The starting design is a 63-residue minibinder that lies with its first helix across its target, a putative acetyltransferase from Cyanophyceae.

Target sequence: MIEIKSIQLHQSEEVKHLIFAVCNEIFQVSEEVIRRFDTMSDIDDMHSYYFNNGGTFLVLMDERKVVGSGAIRRLNNDICELKRMWFIKKYRGQGLANQMVQLLLDFARKTGYKKVRLDLLDEQKQTQALKFYKRLGFYAIAPYNDSFCTVFMEKIL

Starting design: MKEYRFLLSILKRRFPDIPERILEIFVKKLVGMPVSEEEEEELKDYLRRNPKVAKQFARIVYQ

In silico complex, binder last:
């Protein structure tokens, strides 16, 4: 049974492991190095970063296993950020990322945001993600945060 | 070494105005490679002169 559900707090460690595994696969960067530029403090305190701050955090479930994620975080009253979009390889290319994004965009619209932004670390390693977001109407913008990401995009809701 | 080369290429694209030498030292620290006292001081001197860059890298440099 494949389902998209709101994250439960006890799933936080499983989501971190998902992120480490997928980032290692895509970028060939170890967990140790990832921890040096991604504290994952948003996952450690989801109420402050998401649920009590105009956001949400969804997981893709296969039976009882977390196999994907996606989230909306507030940047200000008009702009939110699409974050933590990661999927285990065998769950890619089946429209599941699109289902996740549509739910998150619907949430963003209902919450009152006018724009959604995202960043990607490396367009060369994330070519499929870039094509996916372009197809959804995201366009390139200048950097809007202090991360090491090299691609920044925005969509009008 | 793969991590080093990858992250250096990322940082060069993200921060084209920062000298490559400074980015090399940053990436060595990020991936856990040895950094000499001379390199460490060179990086610290640069960040003192460039507070915007220091703010951007604070998580890595000032942890």
């Amino acid at each position: 049974m494949i389902e998209i559900k709101s994250i439960q707090l006890h799933q936080s460690e499983e989501v971190k492991h998902l992120i480490f595994a997928v980032c290692n696969e895509i970028f060939q960067v170890s967990e140790e190095v990832i921890r040096r530029f991604d504290t994952m403090s948003d996952i450690d305190d989801m109420h402050s970063y998401y649920f009590n701050n105009g956001g949400t955090f969804l997981v893709l479930m296969d039976e009882r296993k977390v196999v994907g994620s996606g989230a909306i975080r507030r940047l200000n009253n008009d702009i939110c950020e699409l974050k933590r979009m990661w999927f285990i390889k065998k769950y890619r290319g089946q429209g599941l990322a699109n289902q996740m994004v549509q739910l998150l965009l619907d949430f963003a619209r209902k919450t009152g945001y006018k724009k959604v932004r995202l960043d990607l670390l490396d367009e060369q390693k994330q070519t499929q993600a870039l094509k996916f977001y372009k197809r959804l109407g995201f366009y390139a913008i200048a950097p809007y945060n202090d991360s090491f990401c090299t691609v920044f995009m925005e969509k009008i809701l | 070494m793969k991590e080093y080369r990858f992250l250096l290429s990322i940082l060069k694209r993200r921060f084209p105005d920062i000298p490559e030498r400074i980015l090399e030292i940053f990436v060595k620290k990020l991936v856990g490679m040895p950094v000499s006292e001379e390199e460490e001081e060179e990086l610290k001197d640069y960040l003192r002169r460039n507070p915007k860059v220091a703010k951007q890298f604070a998580r890595i440099v000032y942890q």

Along binder helix 1, Glu3 hydrogen-bonds to target Ser30, Phe6 and Ile10 rest around target Leu121, and Arg13 forms a salt bridge with target Asp122. Arg14 hydrogen-bonds to the backbone of target Asn145, Ser147 and Cys149. Several binder side chains gather on target Phe148, while helix 2 meets target Val33 and Arg36.

All structures here, and all judgments of whether binding rises, falls or holds, are computed rather than measured. Each step is compared with the baseline, the best design so far. Residues belong to the binder unless marked as the target's.

## Step 1: positions 6, 30 and 60

Problem: What is the binding verdict on p.Phe6Thr+p.Leu30Thr+p.Ile60Tyr?

Solution: Unfavorable: predicted binding is weaker, so the baseline stays. The Phe6 ring covers target Phe27, Val29, Leu121, Asp122 and Lys125, whereas little threonine only grazes that patch. Thr30 and Tyr60 reach target Phe37, apparently without making up the loss.

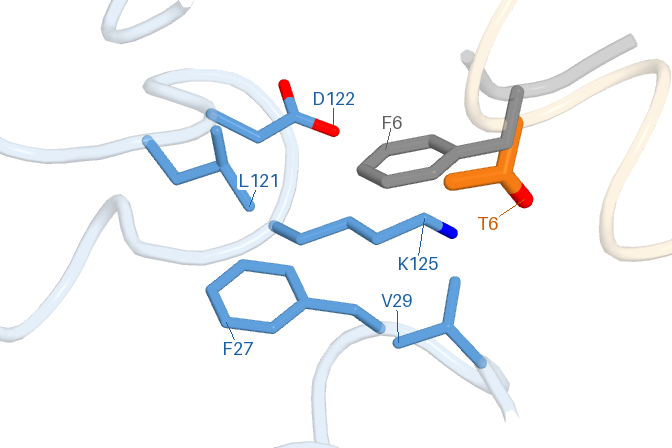
The site of p.Phe6Thr with target Phe27, Val29 and Leu121, showing the old side chain in gray, the new in orange and target residues in blue. Each close-up shows one of several predicted models, with close polar atoms joined by dashes; the text counts only contacts that most of the models share.

## Step 2: positions 13, 15 and 29

Problem: Is binding lost with p.Arg13Gly+p.Phe15Ile+p.Lys29Ala?

Solution: Yes, predicted binding declines sharply, and the changes are dropped. No reliable pose emerges, so we can only reason from the old contacts. Glycine cannot pair with target Asp122 and tends to destabilize helices, while isoleucine lacks the ring that Phe15 lays against target Phe148.

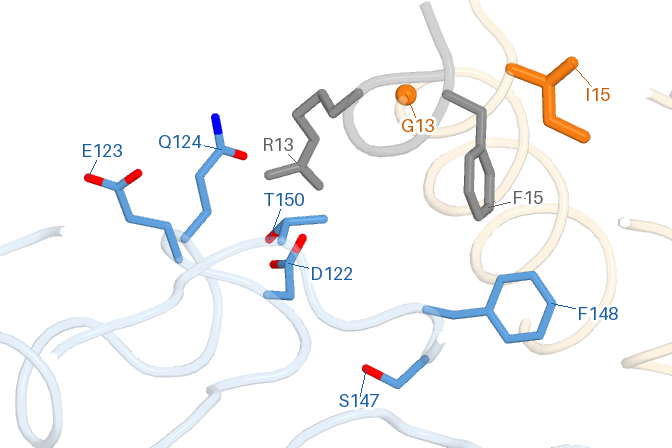
The sites of p.Arg13Gly+p.Phe15Ile with target Asp122 and Phe148.

## Step 3: positions 11, 14 and 59

Problem: What does p.Leu11Tyr+p.Arg14Tyr+p.Arg59Phe do to affinity for the target?

Solution: It greatly lowers predicted affinity and is set aside. The binder's placement becomes uncertain. Arg14 is a natural suspect, since tyrosine cannot reproduce its spread of hydrogen-bond donors toward the target backbone, but either companion could contribute.

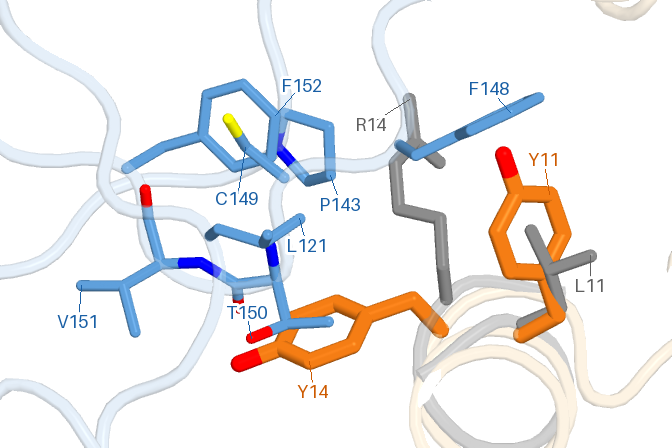
The p.Arg14Tyr+p.Leu11Tyr sites laid onto the baseline pose, with target Pro143, Phe148 and Phe152.

## Step 4: positions 2, 10 and 56

Problem: Does the binder bind better with p.Lys2His+p.Ile10Val+p.Gln56Ile?

Solution: No, predicted binding is about the same, and the baseline stands. Val10, shorter than isoleucine, keeps target Phe148 but loses target Leu121, Asp122 and Thr150. Meanwhile His2 hydrogen-bonds to the backbone of target Phe27, and Ile56 settles against target Asp146. Gains and losses may cancel.

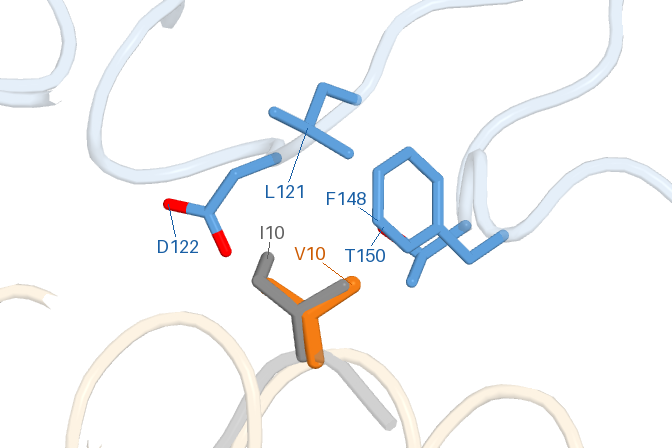
The site of p.Ile10Val with target Leu121, Asp122, Phe148 and Thr150.

## Step 5: positions 10, 15 and 57

Problem: How does the verdict fall on p.Ile10Trp+p.Phe15Leu+p.Phe57Tyr?

Solution: Unfavorable: predicted binding is much weaker, and nothing is kept. Trp10 adds hydrogen bonds to the target backbone, yet Phe6 loses target Leu121 and Leu11 loses target Phe148, suggesting that the large ring crowds its neighbors. Leu15 only brushes target Phe148, and Tyr57 makes no lasting contact.

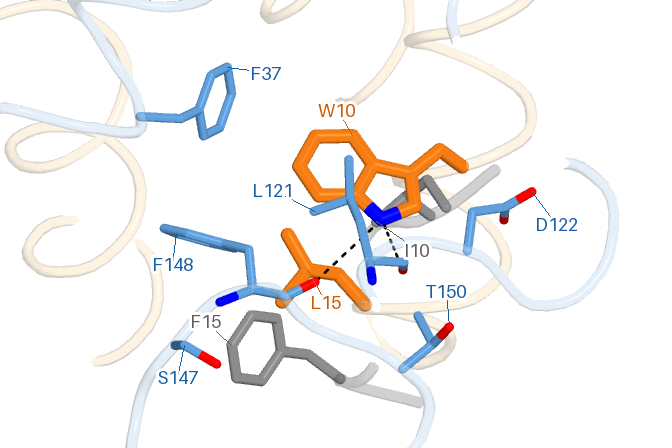
The sites of p.Ile10Trp+p.Phe15Leu with target Phe37, Leu121 and Phe148.

## Step 6: positions 3, 6 and 32

Problem: Does p.Glu3Phe+p.Phe6Ile+p.Gly32Asp cost binding?

Solution: Yes, predicted binding falls steeply, so we keep the baseline. There is no dependable pose to inspect. Phenylalanine cannot make the side-chain hydrogen bonds of Glu3 to target Ser30, and isoleucine probably covers less than Phe6. Aspartate may also restrict the loop at Gly32.

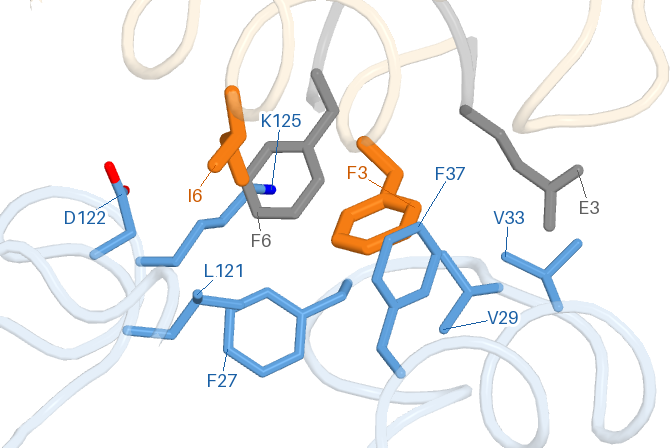
The sites of p.Glu3Phe+p.Phe6Ile with target Phe27, Val29 and Leu121.

## Step 7: positions 11, 29 and 30

Problem: What happens to affinity with p.Leu11Ile+p.Lys29Tyr+p.Leu30Tyr?

Solution: Predicted affinity drops a long way, and the variant is discarded. Ile11 still touches target Phe148, but Tyr29 loses the backbone hydrogen bond to target Arg36. Tyr30 extends to target Phe37 and Phe148, while Arg14 slips off the latter. Extra bulk may be disturbing existing packing.

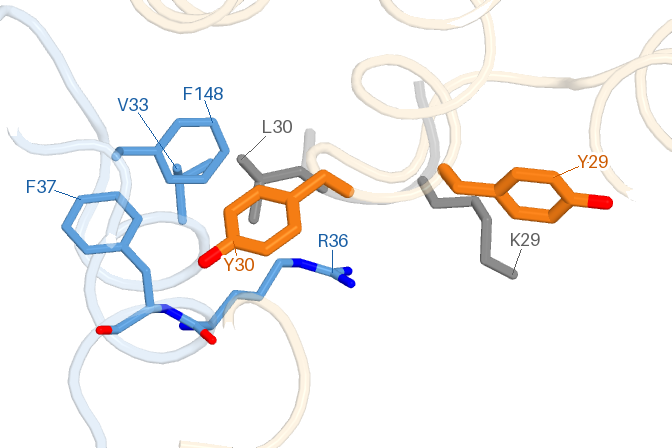
The sites of p.Leu30Tyr+p.Lys29Tyr with target Arg36, Phe37 and Phe148.

## Step 8: positions 3, 14 and 15

Problem: Is the target bound more tightly with p.Glu3Phe+p.Arg14Trp+p.Phe15Val?

Solution: No, predicted binding is far worse, and the baseline remains. The complex cannot be modelled with confidence. Rings replace the polar side chains reaching target Ser30 and the target loop around Ser147, plausibly loosening both ends of helix 1. Valine also offers target Phe148 less surface.

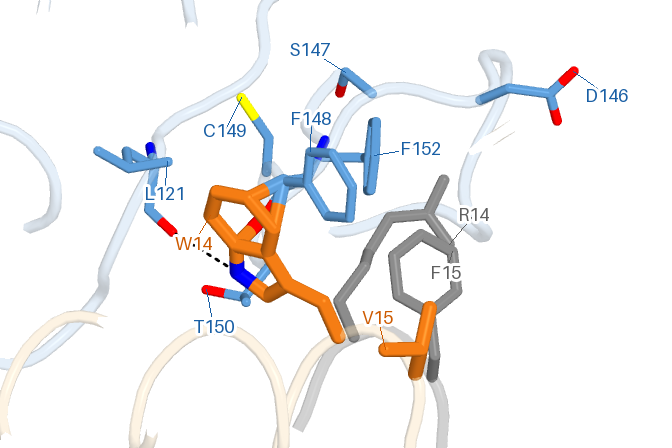
The sites of p.Arg14Trp+p.Phe15Val with target Ser147, Phe148 and Cys149.

## Step 9: positions 7, 13 and 57

Problem: What is the verdict on p.Leu7Trp+p.Arg13Tyr+p.Phe57Leu?

Solution: Unfavorable: predicted binding is far weaker, so none is adopted. No trustworthy pose results. Tyrosine removes the positive charge facing target Asp122, and tryptophan may be too large where Leu7 skims target Val33. Phe57 has no stable target contact to lose.

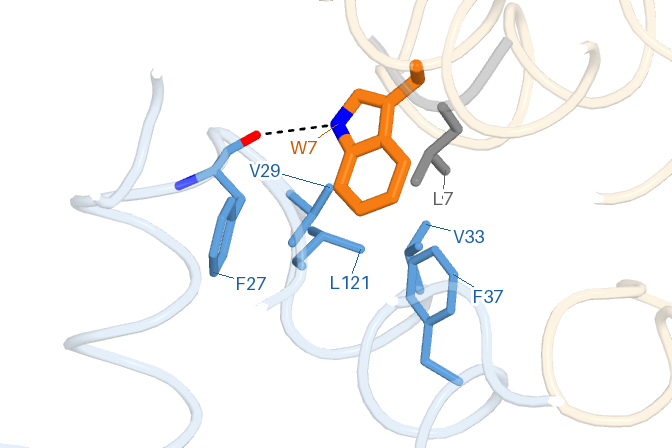
The site of p.Leu7Trp with target Val29, Val33 and Phe37.

## Step 10: positions 10, 14 and 32

Problem: Is binding lost with p.Ile10Phe+p.Arg14Trp+p.Gly32Gln?

Solution: Yes, predicted binding declines severely, leaving the baseline in place. The pose is again unresolved. Positions 10 and 14 sit a helical turn apart and both touch target Phe148, so rings at both may compete for room while sacrificing arginine's hydrogen bonds.

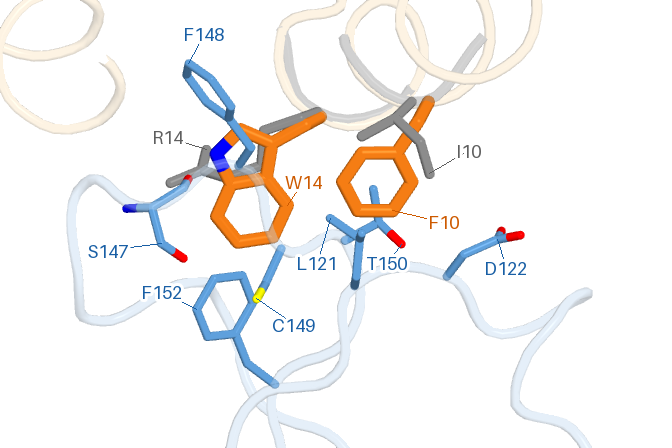
The p.Arg14Trp+p.Ile10Phe sites laid onto the baseline pose, with target Leu121, Phe148 and Thr150.

## Step 11: positions 11, 14 and 56

Problem: What does p.Leu11Phe+p.Arg14Lys+p.Gln56Ala do to affinity?

Solution: It lowers predicted affinity and is not retained. Lys14 hydrogen-bonds to the backbone of target Asp146 and Ser147, but loses target Pro143, Asn145, Cys149 and Phe152. Charge alone seems a poor substitute for arginine's broad, flat tip. Phe11 adds contact with target Phe37, and Ala56 has no steady partner.

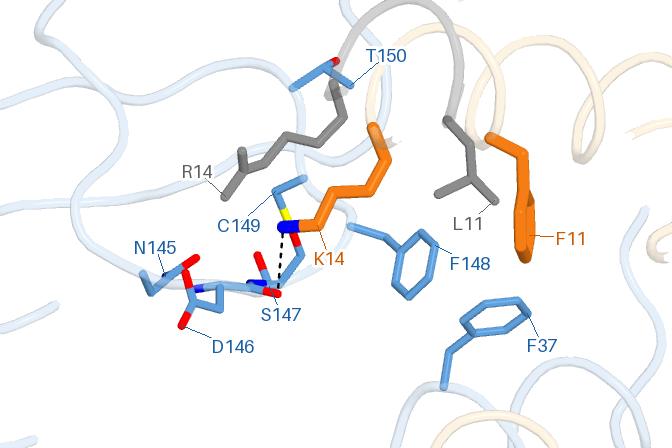
The sites of p.Arg14Lys+p.Leu11Phe with target Phe37, Ser147 and Phe148.

## Step 12: positions 10, 13 and 56

Problem: Does the binder do better with p.Ile10Val+p.Arg13Lys+p.Gln56Ile?

Solution: No, predicted binding is worse, and the baseline holds. Lys13 leans on target Thr150 instead of pairing with target Asp122. Val10 again retains only target Phe148, and Ile56 finds no lasting contact. Comparison with step 4 points to the lost salt bridge, although His2 is also absent here.

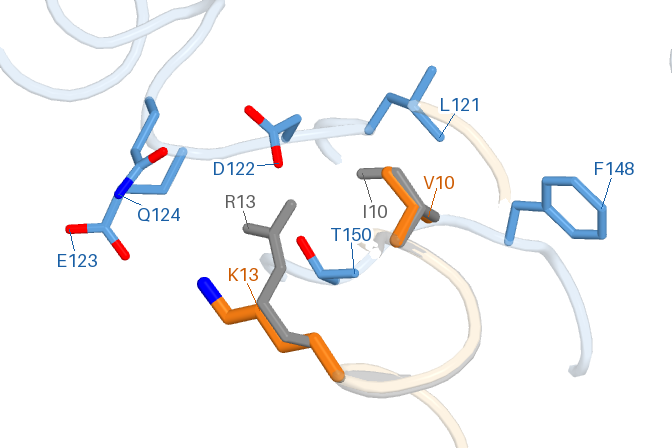
The sites of p.Ile10Val+p.Arg13Lys with target Asp122, Phe148 and Thr150.

## Step 13: positions 3, 30 and 57

Problem: Which way does the verdict go on p.Glu3Tyr+p.Leu30Gly+p.Phe57Ile?

Solution: Unfavorable: predicted binding is much weaker, and the changes are left behind. Tyr3 lies along target Gln28, Val29 and Ser30 without glutamate's hydrogen bonds. Gly30 keeps its backbone bond to target Arg36 but has no side chain to pack there. Both losses may matter; Ile57 stays clear of the target.

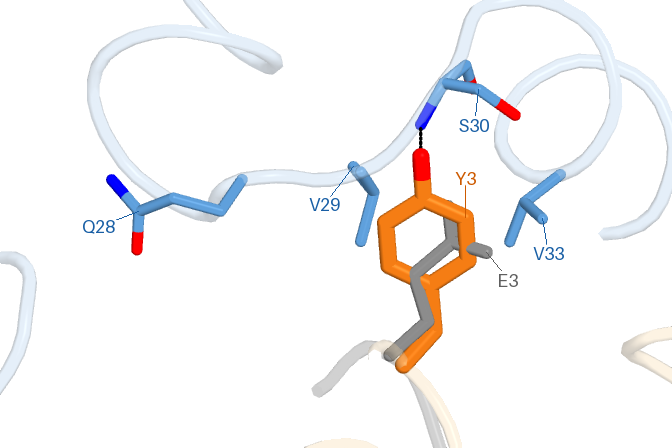
The site of p.Glu3Tyr with target Gln28, Val29 and Ser30.

## Step 14: positions 2, 27 and 52

Problem: Does p.Lys2His+p.Val27Ala+p.Lys52Arg cost binding?

Solution: No, predicted binding improves, and this becomes the baseline. Where lysine hardly meets target Gln28, the His2 ring rests against it and hydrogen-bonds to the backbone of target Phe27. Leu7 gains target Phe37, although Lys29 and Leu30 lose their backbone bonds to target Arg36. Ala27 and Arg52 make no steady contact, so His2 is a plausible contributor, but it is never tested alone.

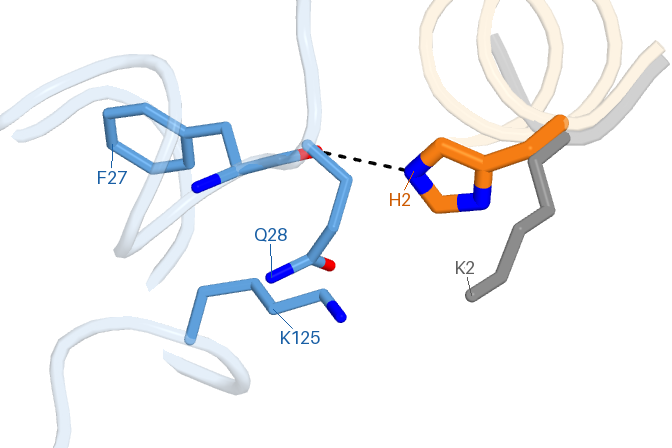
The site of p.Lys2His with target Phe27, Gln28 and Lys125.

## Step 15: positions 7, 11 and 56

Problem: How does affinity respond to p.Leu7Met+p.Leu11Phe+p.Gln56Ile?

Solution: Predicted affinity rises, and all three changes join the baseline. Met7 keeps target Phe37 but gives up target Phe148, while Phe11 and Ile56 retain their predecessors' partners, target Phe148 and Asp146 respectively. Arg14 gains target Thr150, and Leu30 gains target Val33 and recovers its bond to target Arg36. A snugger hydrophobic fit may explain this. Phe11 also appears in step 11, there without Arg14, so its value may depend on its neighbors.

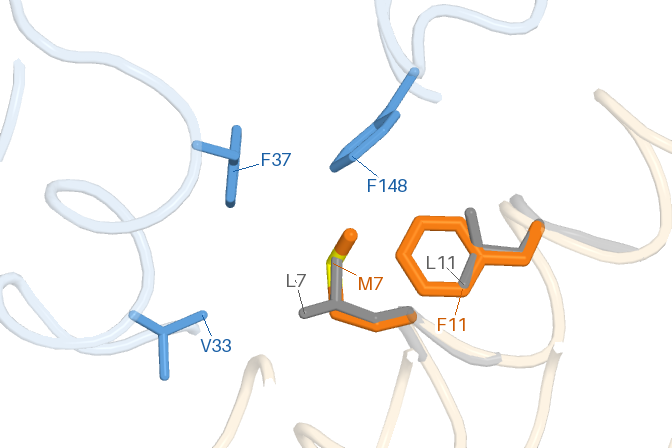
The sites of p.Leu7Met+p.Leu11Phe with target Val33, Phe37 and Phe148.

## Step 16: positions 3, 30 and 59

Problem: Does the binder bind better with p.Glu3Phe+p.Leu30Phe+p.Arg59Lys?

Solution: No, predicted binding is far worse, so the new baseline stays. Phe3 loses the hydrogen bonds to target Ser30, and neighboring His2 lets go too, suggesting that the start of the helix shifts. Phe30 abandons target Val33 and Arg36. Lys59 trades a backbone bond with target Phe37 for a salt bridge with target Asp146.

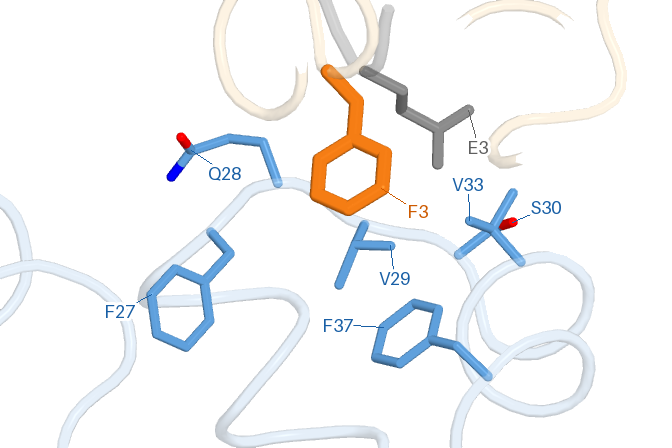
The site of p.Glu3Phe with target Val29, Ser30 and Val33.

## Step 17: positions 3, 11 and 31

Problem: What is the binding verdict on p.Glu3Met+p.Phe11Met+p.Val31Trp?

Solution: Unfavorable: predicted binding is far weaker, and the baseline is unchanged. No convincing pose is found. Met3 lacks the carboxylate that engages target Ser30, Met11 removes a ring from target Phe148, and tryptophan may overfill the space where Val31 meets target Val33.

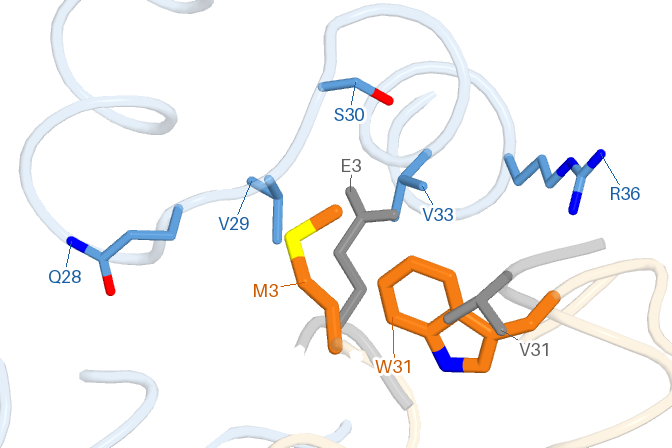
The sites of p.Glu3Met+p.Val31Trp with target Ser30, Val33 and Arg36.

## The resulting design

The best design combines steps 14 and 15, p.Lys2His+p.Leu7Met+p.Leu11Phe+p.Val27Ala+p.Lys52Arg+p.Gln56Ile, and is predicted to bind far better than the start. In its confidently modelled interface, Arg52 also forms a salt bridge with target Asp146, and Phe57 touches target Phe148.

Final sequence: MHEYRFMLSIFKRRFPDIPERILEIFAKKLVGMPVSEEEEEELKDYLRRNPRVAKIFARIVYQ

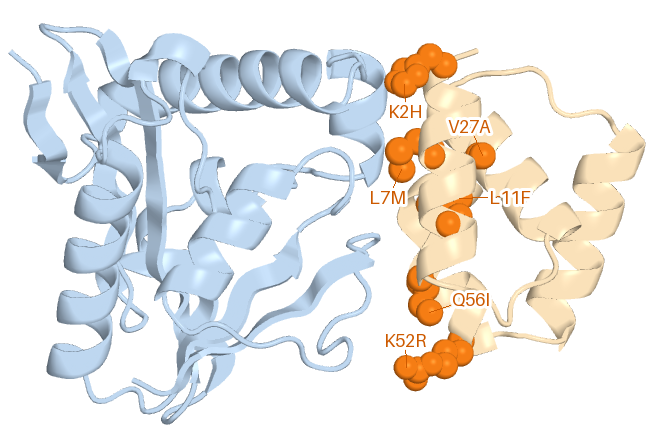
The whole final complex, with the target pale blue, the binder pale orange and side chains that differ from the start as orange spheres.

## What this target wants

Because changes come in groups, single-position preferences are inferences. The predictions favor precise polar partners along helix 1: glutamate at 3 for target Ser30, arginine at 13 for target Asp122, and arginine at 14 for the backbone of target Asn145, Ser147 and Cys149. Histidine at 2 suits target Phe27 and Gln28.

Between these, they favor hydrophobic side chains sized to fit: phenylalanine at 6 and isoleucine at 10 around target Leu121, methionine at 7 on target Phe37, and phenylalanines at 11 and 15 on target Phe148. Leu30 and Val31 cover target Val33, while helix 4 adds Arg52 and Ile56 at target Asp146 and Arg59 at target Phe37.

The predictions discourage hydrophobic or aromatic replacements at 3, 13 and 14, lysine in place of the arginines at 13 and 14, smaller side chains at 6 and 15, and rings at 10 or 30, even when those rings make new contacts.